# Side-chain swaps in an antibody Fv against a DUF7660 family protein

The target is a DUF7660 family protein from Streptomycetaceae, possibly one domain of it.

Target sequence: MPQPLNPGDRIPDQDAFAAFLARLHEDCRQRGDQWENVTLERFLEALAAWVSTGPAWYECNLQEPLPSDGNWTYLAHALMAATMYE

Starting Fv, with heavy (HC) and light (LC) chains each numbered sequentially: VH: QVQLVQSGSELKKPGASVKVSCKASGYSLTSSQYNWVRQAPGQGLEWMGWIILQWNMLTYAQGFTGRFVFSLDTSVSTAYLQISSLKAEDTAVYYCARRIRLENADSSHRIGLSVWGQGTTVTVSS VL: DIQMTQSPSTLSASVGDRVTITCRASQSISDKLAWYQQKPGKAPKLLIYKVSNLFSGVPSRFSGSGSGTEFTLTISSLQPDDFATYYCQQHLLILRTFGQGTKLEIK

This is the structural model for those sequences.
């Protein structure tokens, strides 16, 4: 079963982001017991931690600097990471 | 209980490659974030990077972006560190480490690296 | 990235002494600080997480304090088992860093 977002994937617009969110929701429904952060509190904590320090990861994996105002791609990767980030 | 068992020590010549394994066993065999840590003889701990097994998401510390490759095999709950074109300065103990996953416990989420492999000594000499 | 600087590099002390090891971050790391103990030939062992929380099984003579950029590990009454090297680590950034270590030796 394919994962909702692969490292290096891009999300170019709002429609692609909405489609990603649908895939992430379905992954939670089918494989959420394998997620590290399955409660809302744990997920939000992980998301905040990832986003606050994530530009280095983005630059390494997407091979360009994170724009100062963020982007859909970064948000999608942050949400993906928040399921597992410790 | 989660245990990390690493492959045995290696004696290598310059220019060779080595692949260190780190197998998770016990009740926590699910995806997790694995860290690799290097310790050269008589030196301190040096964080090399991490990999999240389930998503194959990874990051390398500066100085480890070339000859060092993290990988995984989820079917056997094993993380790997491969070092190519070995140099004498790669001589070190290599550790894998992760956080313990406590069943249904939210308070342990950020407790640091509580589970360590026993270490794999890689010796590179002519 | 964030540099972590420990002081002193080596500390000599006697059983029963109170000792303090300092860890300084090059920028604020909030409370994302852990302490580890390592004995020769052994893997590191987690002592303290989130600055001041003792990990399971760690004796109460160990304590941690600090915030922002300055942190301390204190051992209130040294025991023979406490002679080891101690490391702090920040995990605020995705790119984690360890301090260079403090070796605690018997006087």
């Amino acid at each position: 079963m394919p994962q909702p977002l692969n490292p290096g994937d891009r999300i170019p617009d709002q429609d692609a982001f909405a489609a990603f969110l649908a895939r992430l929701h379905e992954d939670c429904r089918q494989r959420g017991d394998q997620w590290e952060n399955v409660t809302l509190e744990r997920f939000l904590e992980a998301l905040a931690a990832w986003v606050s320090t994530g530009p280095a990861w983005y630059e390494c994996n997407l091979q360009e600097p994170l724009p100062s105002d963020g982007n859909w791609t970064y948000l999608a990767h942050a949400l993906m990471a928040a399921t597992m980030y410790e | 209980q989660v245990q990390l068992v690493q492959s045995g020590s290696e004696l290598k010549k310059p220019g060779a490659s080595v692949k260190v394994s780190c197998k998770a066993s016990g009740y926590s065999l699910t995806s997790s974030q694995y860290n690799w840590v290097r310790q050269a003889p008589g030196q301190g701990l040096e964080w090399m990077g991490w990999i999240i097994l389930q998503w194959n998401m990874l990051t390398y510390a500066q100085g480890f972006t070339g000859r060092f490759v993290f990988s995984l095999d989820t079917s056997v709950s094993t993380a790997y560190l491969q070092i190519s074109s070995l140099k004498a300065e790669d001589t070190a103990v290599y550790y894998c480490a992760r956080r313990i996953r406590l069943e249904n416990a939210d308070s342990s989420h950020r407790i640091g690296l509580s589970v360590w492999g026993q270490g794999t000594t890689v010796t590179v000499s002519s | 990235d964030i540099q972590m600087t420990q002081s002193p590099s080596t500390l000599s002390a006697s059983v029963g002494d109170r000792v303090t090891i300092t860890c300084r971050a090059s920028q604020s790391i909030s409370d994302k600080l852990a302490w580890y103990q390592q004995k020769p030939g052994k893997a590191p062992k987690l002592l303290i997480y989130k600055v001041s929380n003792l990990f399971s099984g760690v004796p109460s003579r160990f304590s941690g304090s600090g915030s922002g950029t300055e942190f301390t590990l204190t051992i209130s009454s040294l025991q023979p088992d406490d002679f080891a090297t101690y490391y702090c680590q920040q995990h605020l950034l995705i790119l984690r860093t360890f301090g260079q270590g403090t070796k605690l030796e018997i006087k």

Every structure and outcome here comes from computational prediction, not from an assay.

## HC W55N/L58Y/R110K and LC I94S

In CDR-H2, HC W55 lies against target Q3, P4, M80 and M84 and hydrogen-bonds to Q3, M80 and T83, while HC L58 grazes target W57 and N61. HC R110 meets target E45, A46, Y85 and E86, and LC I94 rests on target W50 and T53.

With these swaps, the starting design is predicted to be roughly matched as a binder. The variant cannot be placed reliably, so the tie is unexplained. The starting design remains the current lead.

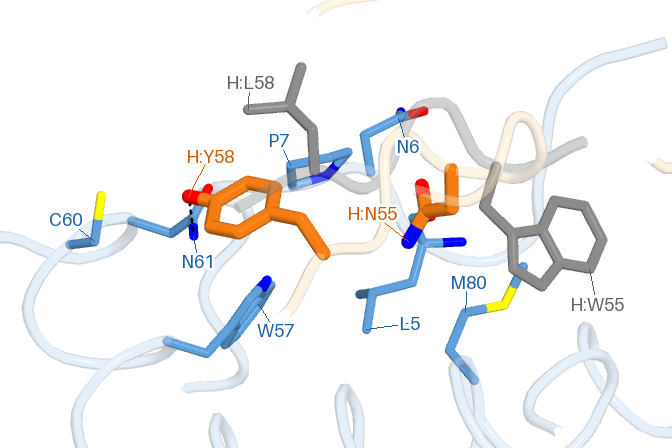
HC W55N/L58Y near target P7, W57, N61 and M80, with old side chains gray, new ones orange and target residues blue. Here and below, any dashes link polar atoms that lie close in one sampled model; only those that persist from model to model count as bonds in the text.

## LC I94S

This CDR-L3 swap now comes alone. Besides its nonpolar contacts, the isoleucine makes a backbone hydrogen bond to target T53.

The takeaway is that predicted binding deteriorates. No dependable pose emerges, but serine probably covers target W50 poorly. Why the previous combination tolerates it is unclear.

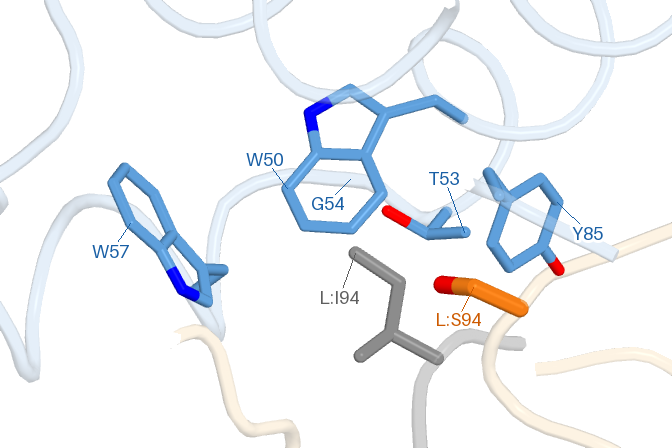
LC I94S near target W50, T53 and Y85.

## HC M57V/H109D

HC M57 nestles against target W50, W57 and A81. In CDR-H3, HC H109 touches and hydrogen-bonds to target R42.

The pair renders the binder less potent in the prediction, with its position uncertain. Valine may lack methionine's flexible reach, though the aspartate could equally be responsible.

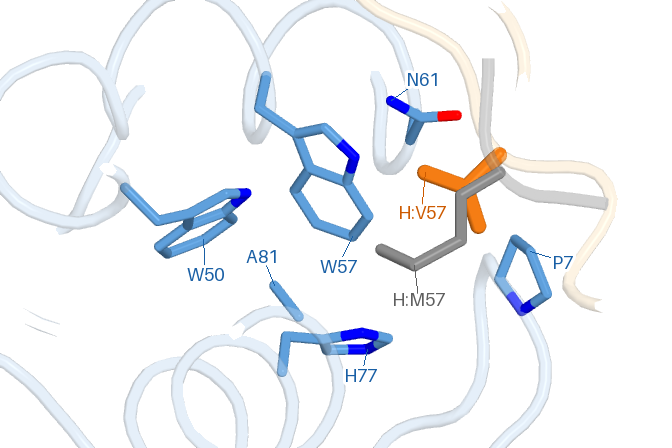
HC M57V near target W50, W57 and A81.

## HC I52V

HC I52, in CDR-H2, leans on target M84.

For this variant, predicted affinity declines. Its contacts are unresolved, but the swap removes just one methyl group, suggesting that a close fit against the methionine matters.

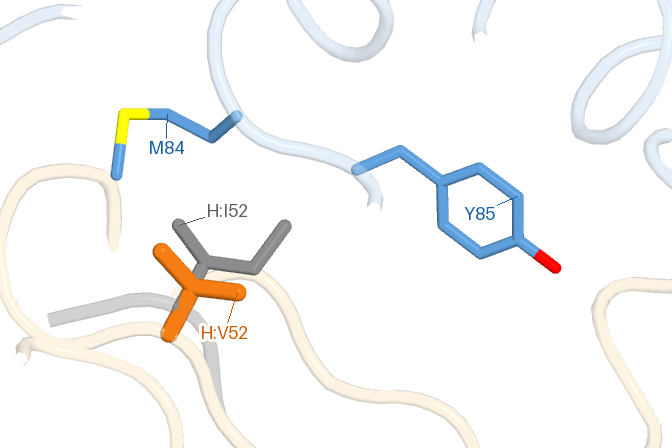
HC I52V beside target M84 and Y85.

## HC W55F/R101S

HC W55 spans the patch around target M80. HC R101, in CDR-H3, forms a salt bridge with target E36 and hydrogen-bonds to the target W35 backbone.

The prediction is a regression from the current lead, without a trustworthy pose. Phenylalanine lacks the indole NH and serine lacks the charge; either loss might contribute.

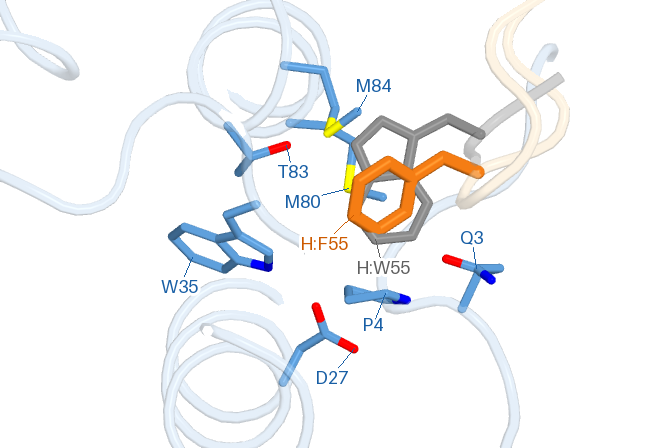
HC W55F near target Q3, P4, M80, T83 and M84.

## HC D106R/S114D

Both positions lie in CDR-H3. HC D106 brushes target T39, and HC S114 has no persistent contact.

If these swaps go ahead, the current lead is expected to stay the better binder. The variant has no reliable placement, and such sparse original contacts do not explain the loss.

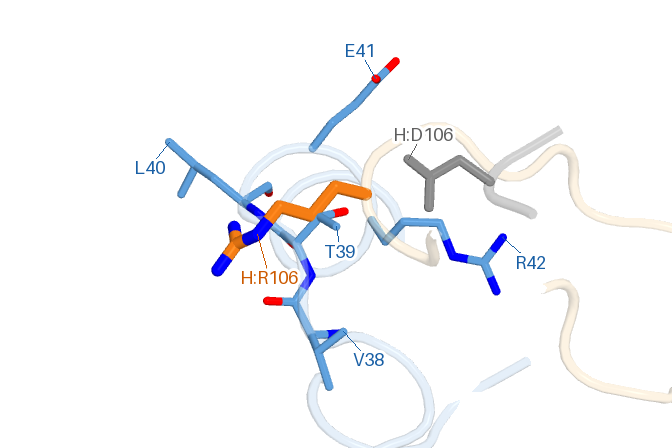
HC D106R, overlaid on the earlier design's pose, near target T39, E41 and R42.

## HC S31Y/R101G/S108G and LC L95A

Of these four residues, only HC R101 steadily engages the target, at W35 and E36.

Here, modelled binding deteriorates, and the pose is uncertain. Losing the salt bridge may hurt, as may two glycines loosening CDR-H3, but the effects cannot be separated.

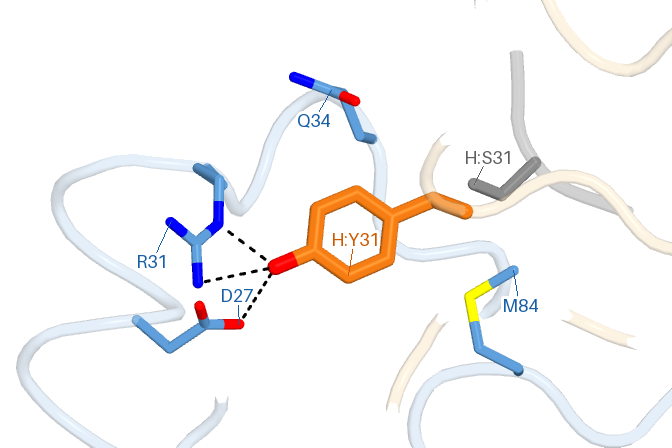
HC S31Y near target D27, R31, Q34 and M84.

## HC S31N/S32R

In CDR-H1, HC S31 makes no lasting contact and HC S32 only skims target M84.

These swaps render the binder more potent in the prediction, and the variant becomes the current lead. HC R32 forms a salt bridge with target E36, which HC N31 lightly touches. Added charge pairing plausibly helps, even though HC R101 now sits near the like-charged target R42. Neither swap is tested alone.

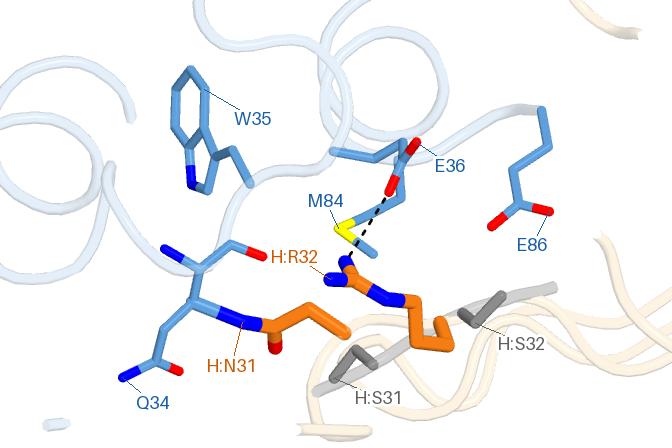
HC S31N/S32R near target Q34, E36 and M84.

## HC N31S/Q33V/I52V/H109S

HC N31 grazes target E36, HC Q33 hydrogen-bonds to the target E86 backbone, and HC I52 contacts target M84. HC H109 has no steady partner in the current lead.

For this variant, predicted affinity declines sharply, and no pose is dependable. HC I52V is already unfavorable alone, and a valine side chain at HC 33 cannot hydrogen-bond, which may compound the loss.

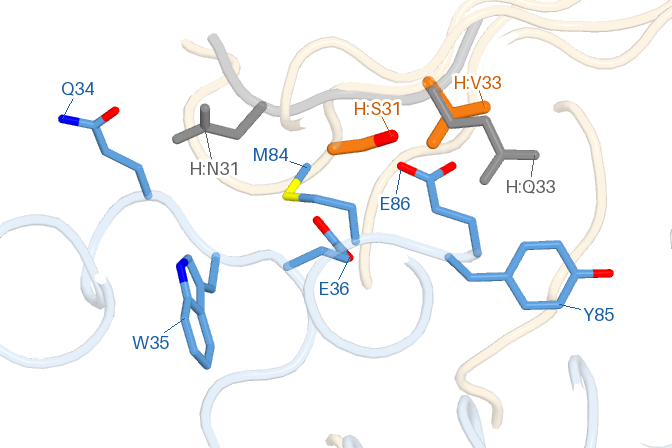
HC N31S/Q33V, overlaid on the earlier design's pose, near target E36, M84 and E86.

## HC Q54Y

HC Q54, in CDR-H2, makes only glancing contact with target Q3, R31, Q34 and M84.

The prediction is a large improvement on the current lead, and the swap is carried forward. HC Y54 hydrogen-bonds to target D27, R31 and W35, and fits against all three plus Q34 and M84. Tyrosine probably suits this mixed site because its ring fills space while its hydroxyl serves polar partners. Elsewhere, HC W55 gains contact with target L24 and D27, and LC K32 forms a salt bridge with target E45.

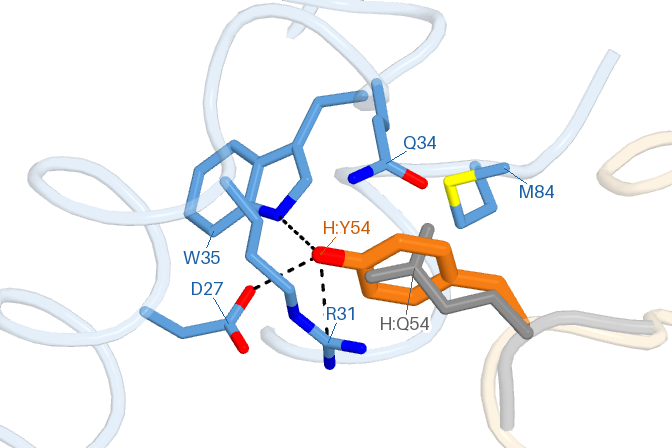
HC Q54Y among target D27, R31, Q34, W35 and M84.

## HC Q33T/A105S and LC I94V/L95F

HC Q33 engages target E86, while HC A105 now lacks a steady contact. LC I94 lies against target W50, T53 and Y85, and LC L95 grazes target A56.

With these swaps, the current lead is predicted to be outperformed, so all four are kept. HC T33 hydrogen-bonds to target E86, and HC S105 finds no regular partner. LC V94 preserves the nonpolar contacts and adds a backbone hydrogen bond to target T53, while LC F95 covers target T53 and A56. A better-seated CDR-L3 may outweigh the loss of the HC R32 salt bridge and of contact between HC W50 and target W50, but no single swap can be credited.

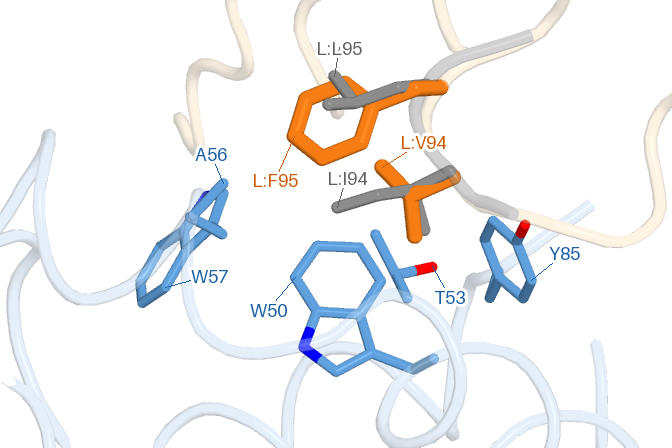
LC I94V/L95F near target W50, T53, A56 and Y85.

## HC T59K/R101L

HC T59, in CDR-H2, rests against target W57, and HC R101 pairs with target E36.

The takeaway is that predicted binding deteriorates greatly. The variant cannot be positioned with confidence. Leucine cannot pair with glutamate, and lysine may fit poorly beside the tryptophan, so either could be costly.

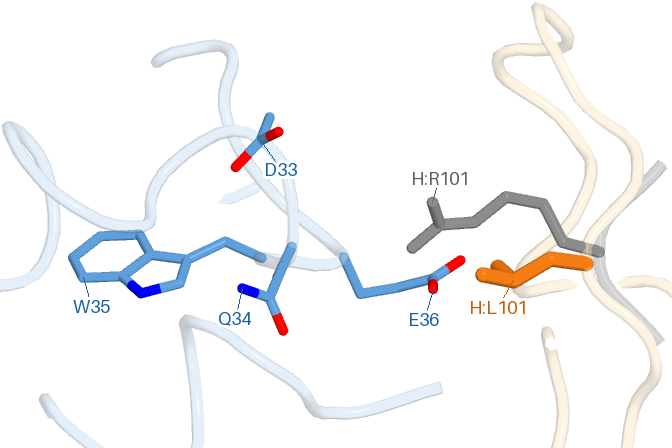
HC R101L, overlaid on the earlier design's pose, near target W35 and E36.

## HC T33I/R101F and LC L93Y/R96E

HC T33 hydrogen-bonds to target E86, and HC R101 pairs with target E36. LC L93, through its backbone, and LC R96 both hydrogen-bond to target Y85.

The combination renders the binder less potent in the prediction. HC I33 only brushes target M84 and E86, HC F101 touches target E36 without a charge, and LC E96 loses steady contact. The salt bridge from HC R99 to target E36 also disappears. LC Y93 adds contact with target S52 and T53, apparently too little to offset the polar losses.

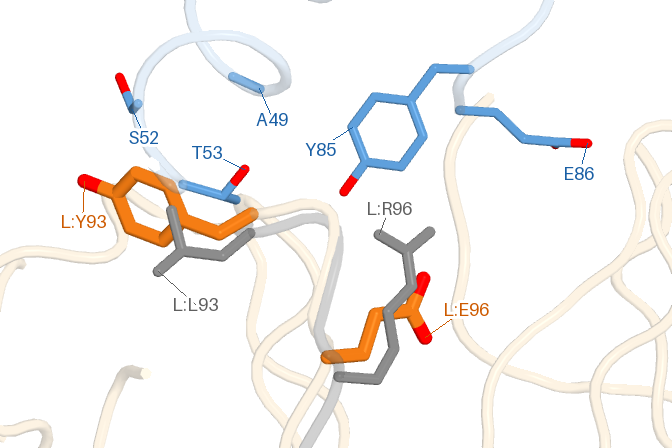
LC L93Y/R96E near target S52, T53, Y85 and E86.

## HC L58K and LC F95S

HC L58 hydrogen-bonds through its backbone to target W57, and LC F95 covers target T53 and A56.

For this variant, predicted affinity holds about steady, and the current lead stays. HC K58 keeps the backbone bond, while LC S95 loses steady contact. HC R32 regains its salt bridge to target E36, but those from HC R99 to target E86 and LC K32 to target E45 vanish. Gains and losses may cancel, and the phenylalanine appears dispensable in this setting.

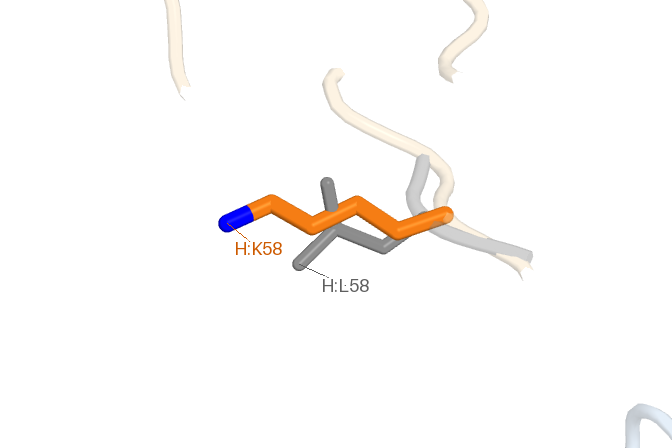
HC L58K, with no target residue close enough to be drawn.

## HC L58P

The same leucine, with its backbone bond to target W57, is now swapped alone.

The prediction is essentially no change from the current lead, which is retained. Proline, which has no backbone NH, gives up that bond and touches target P7 instead. HC T65 gains contact with target C60, while HC H109 loses contact with target R42. The position seems permissive.

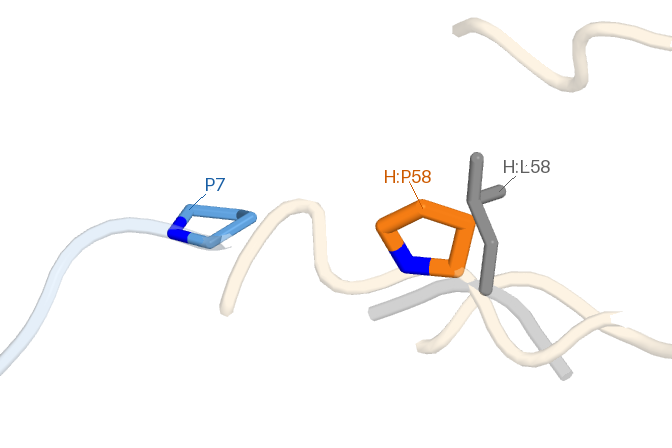
HC L58P beside target P7.

## The final design and what the target wants

The best design carries HC S31N/S32R/Q33T/Q54Y/A105S and LC I94V/L95F. It is predicted to bind far better than the starting Fv, with moderate confidence in the modelled interface.

Final sequence: VH: QVQLVQSGSELKKPGASVKVSCKASGYSLTNRTYNWVRQAPGQGLEWMGWIILYWNMLTYAQGFTGRFVFSLDTSVSTAYLQISSLKAEDTAVYYCARRIRLENSDSSHRIGLSVWGQGTTVTVSS VL: DIQMTQSPSTLSASVGDRVTITCRASQSISDKLAWYQQKPGKAPKLLIYKVSNLFSGVPSRFSGSGSGTEFTLTISSLQPDDFATYYCQQHLLVFRTFGQGTKLEIK

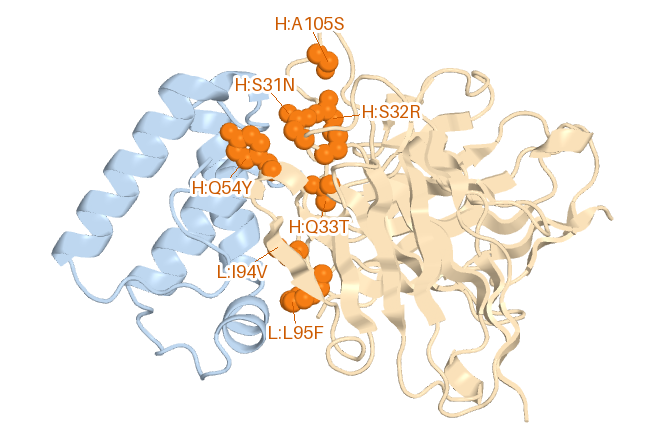
The final complex, with the target pale blue, the binder pale orange and side chains that differ from the start as orange spheres.

The predictions most clearly favor tyrosine at HC 54, offering a ring and a hydroxyl to the site around target D27, R31 and W35. They also favor isoleucine over valine at HC 52, against target M84. Nearby, HC W55 and HC M57 cover the patches around target M80 and W57, although neither is tested alone and one variant lacking the tryptophan ties.

For the acidic target residues E36 and E86, the models favor arginines at HC 99 and 101 and a hydrogen-bonding side chain at HC 33. Every variant replacing HC R101 fares worse, though always alongside other swaps. In CDR-L3, they favor a branched nonpolar residue at LC 94 against target W50 and T53, with LC R96 engaging target Y85. HC 58 and LC 95 appear more forgiving.

The predictions argue against trimming HC I52, putting serine alone at LC 94, and removing positive charge or hydrogen-bond donors opposite target E36, Y85 and E86.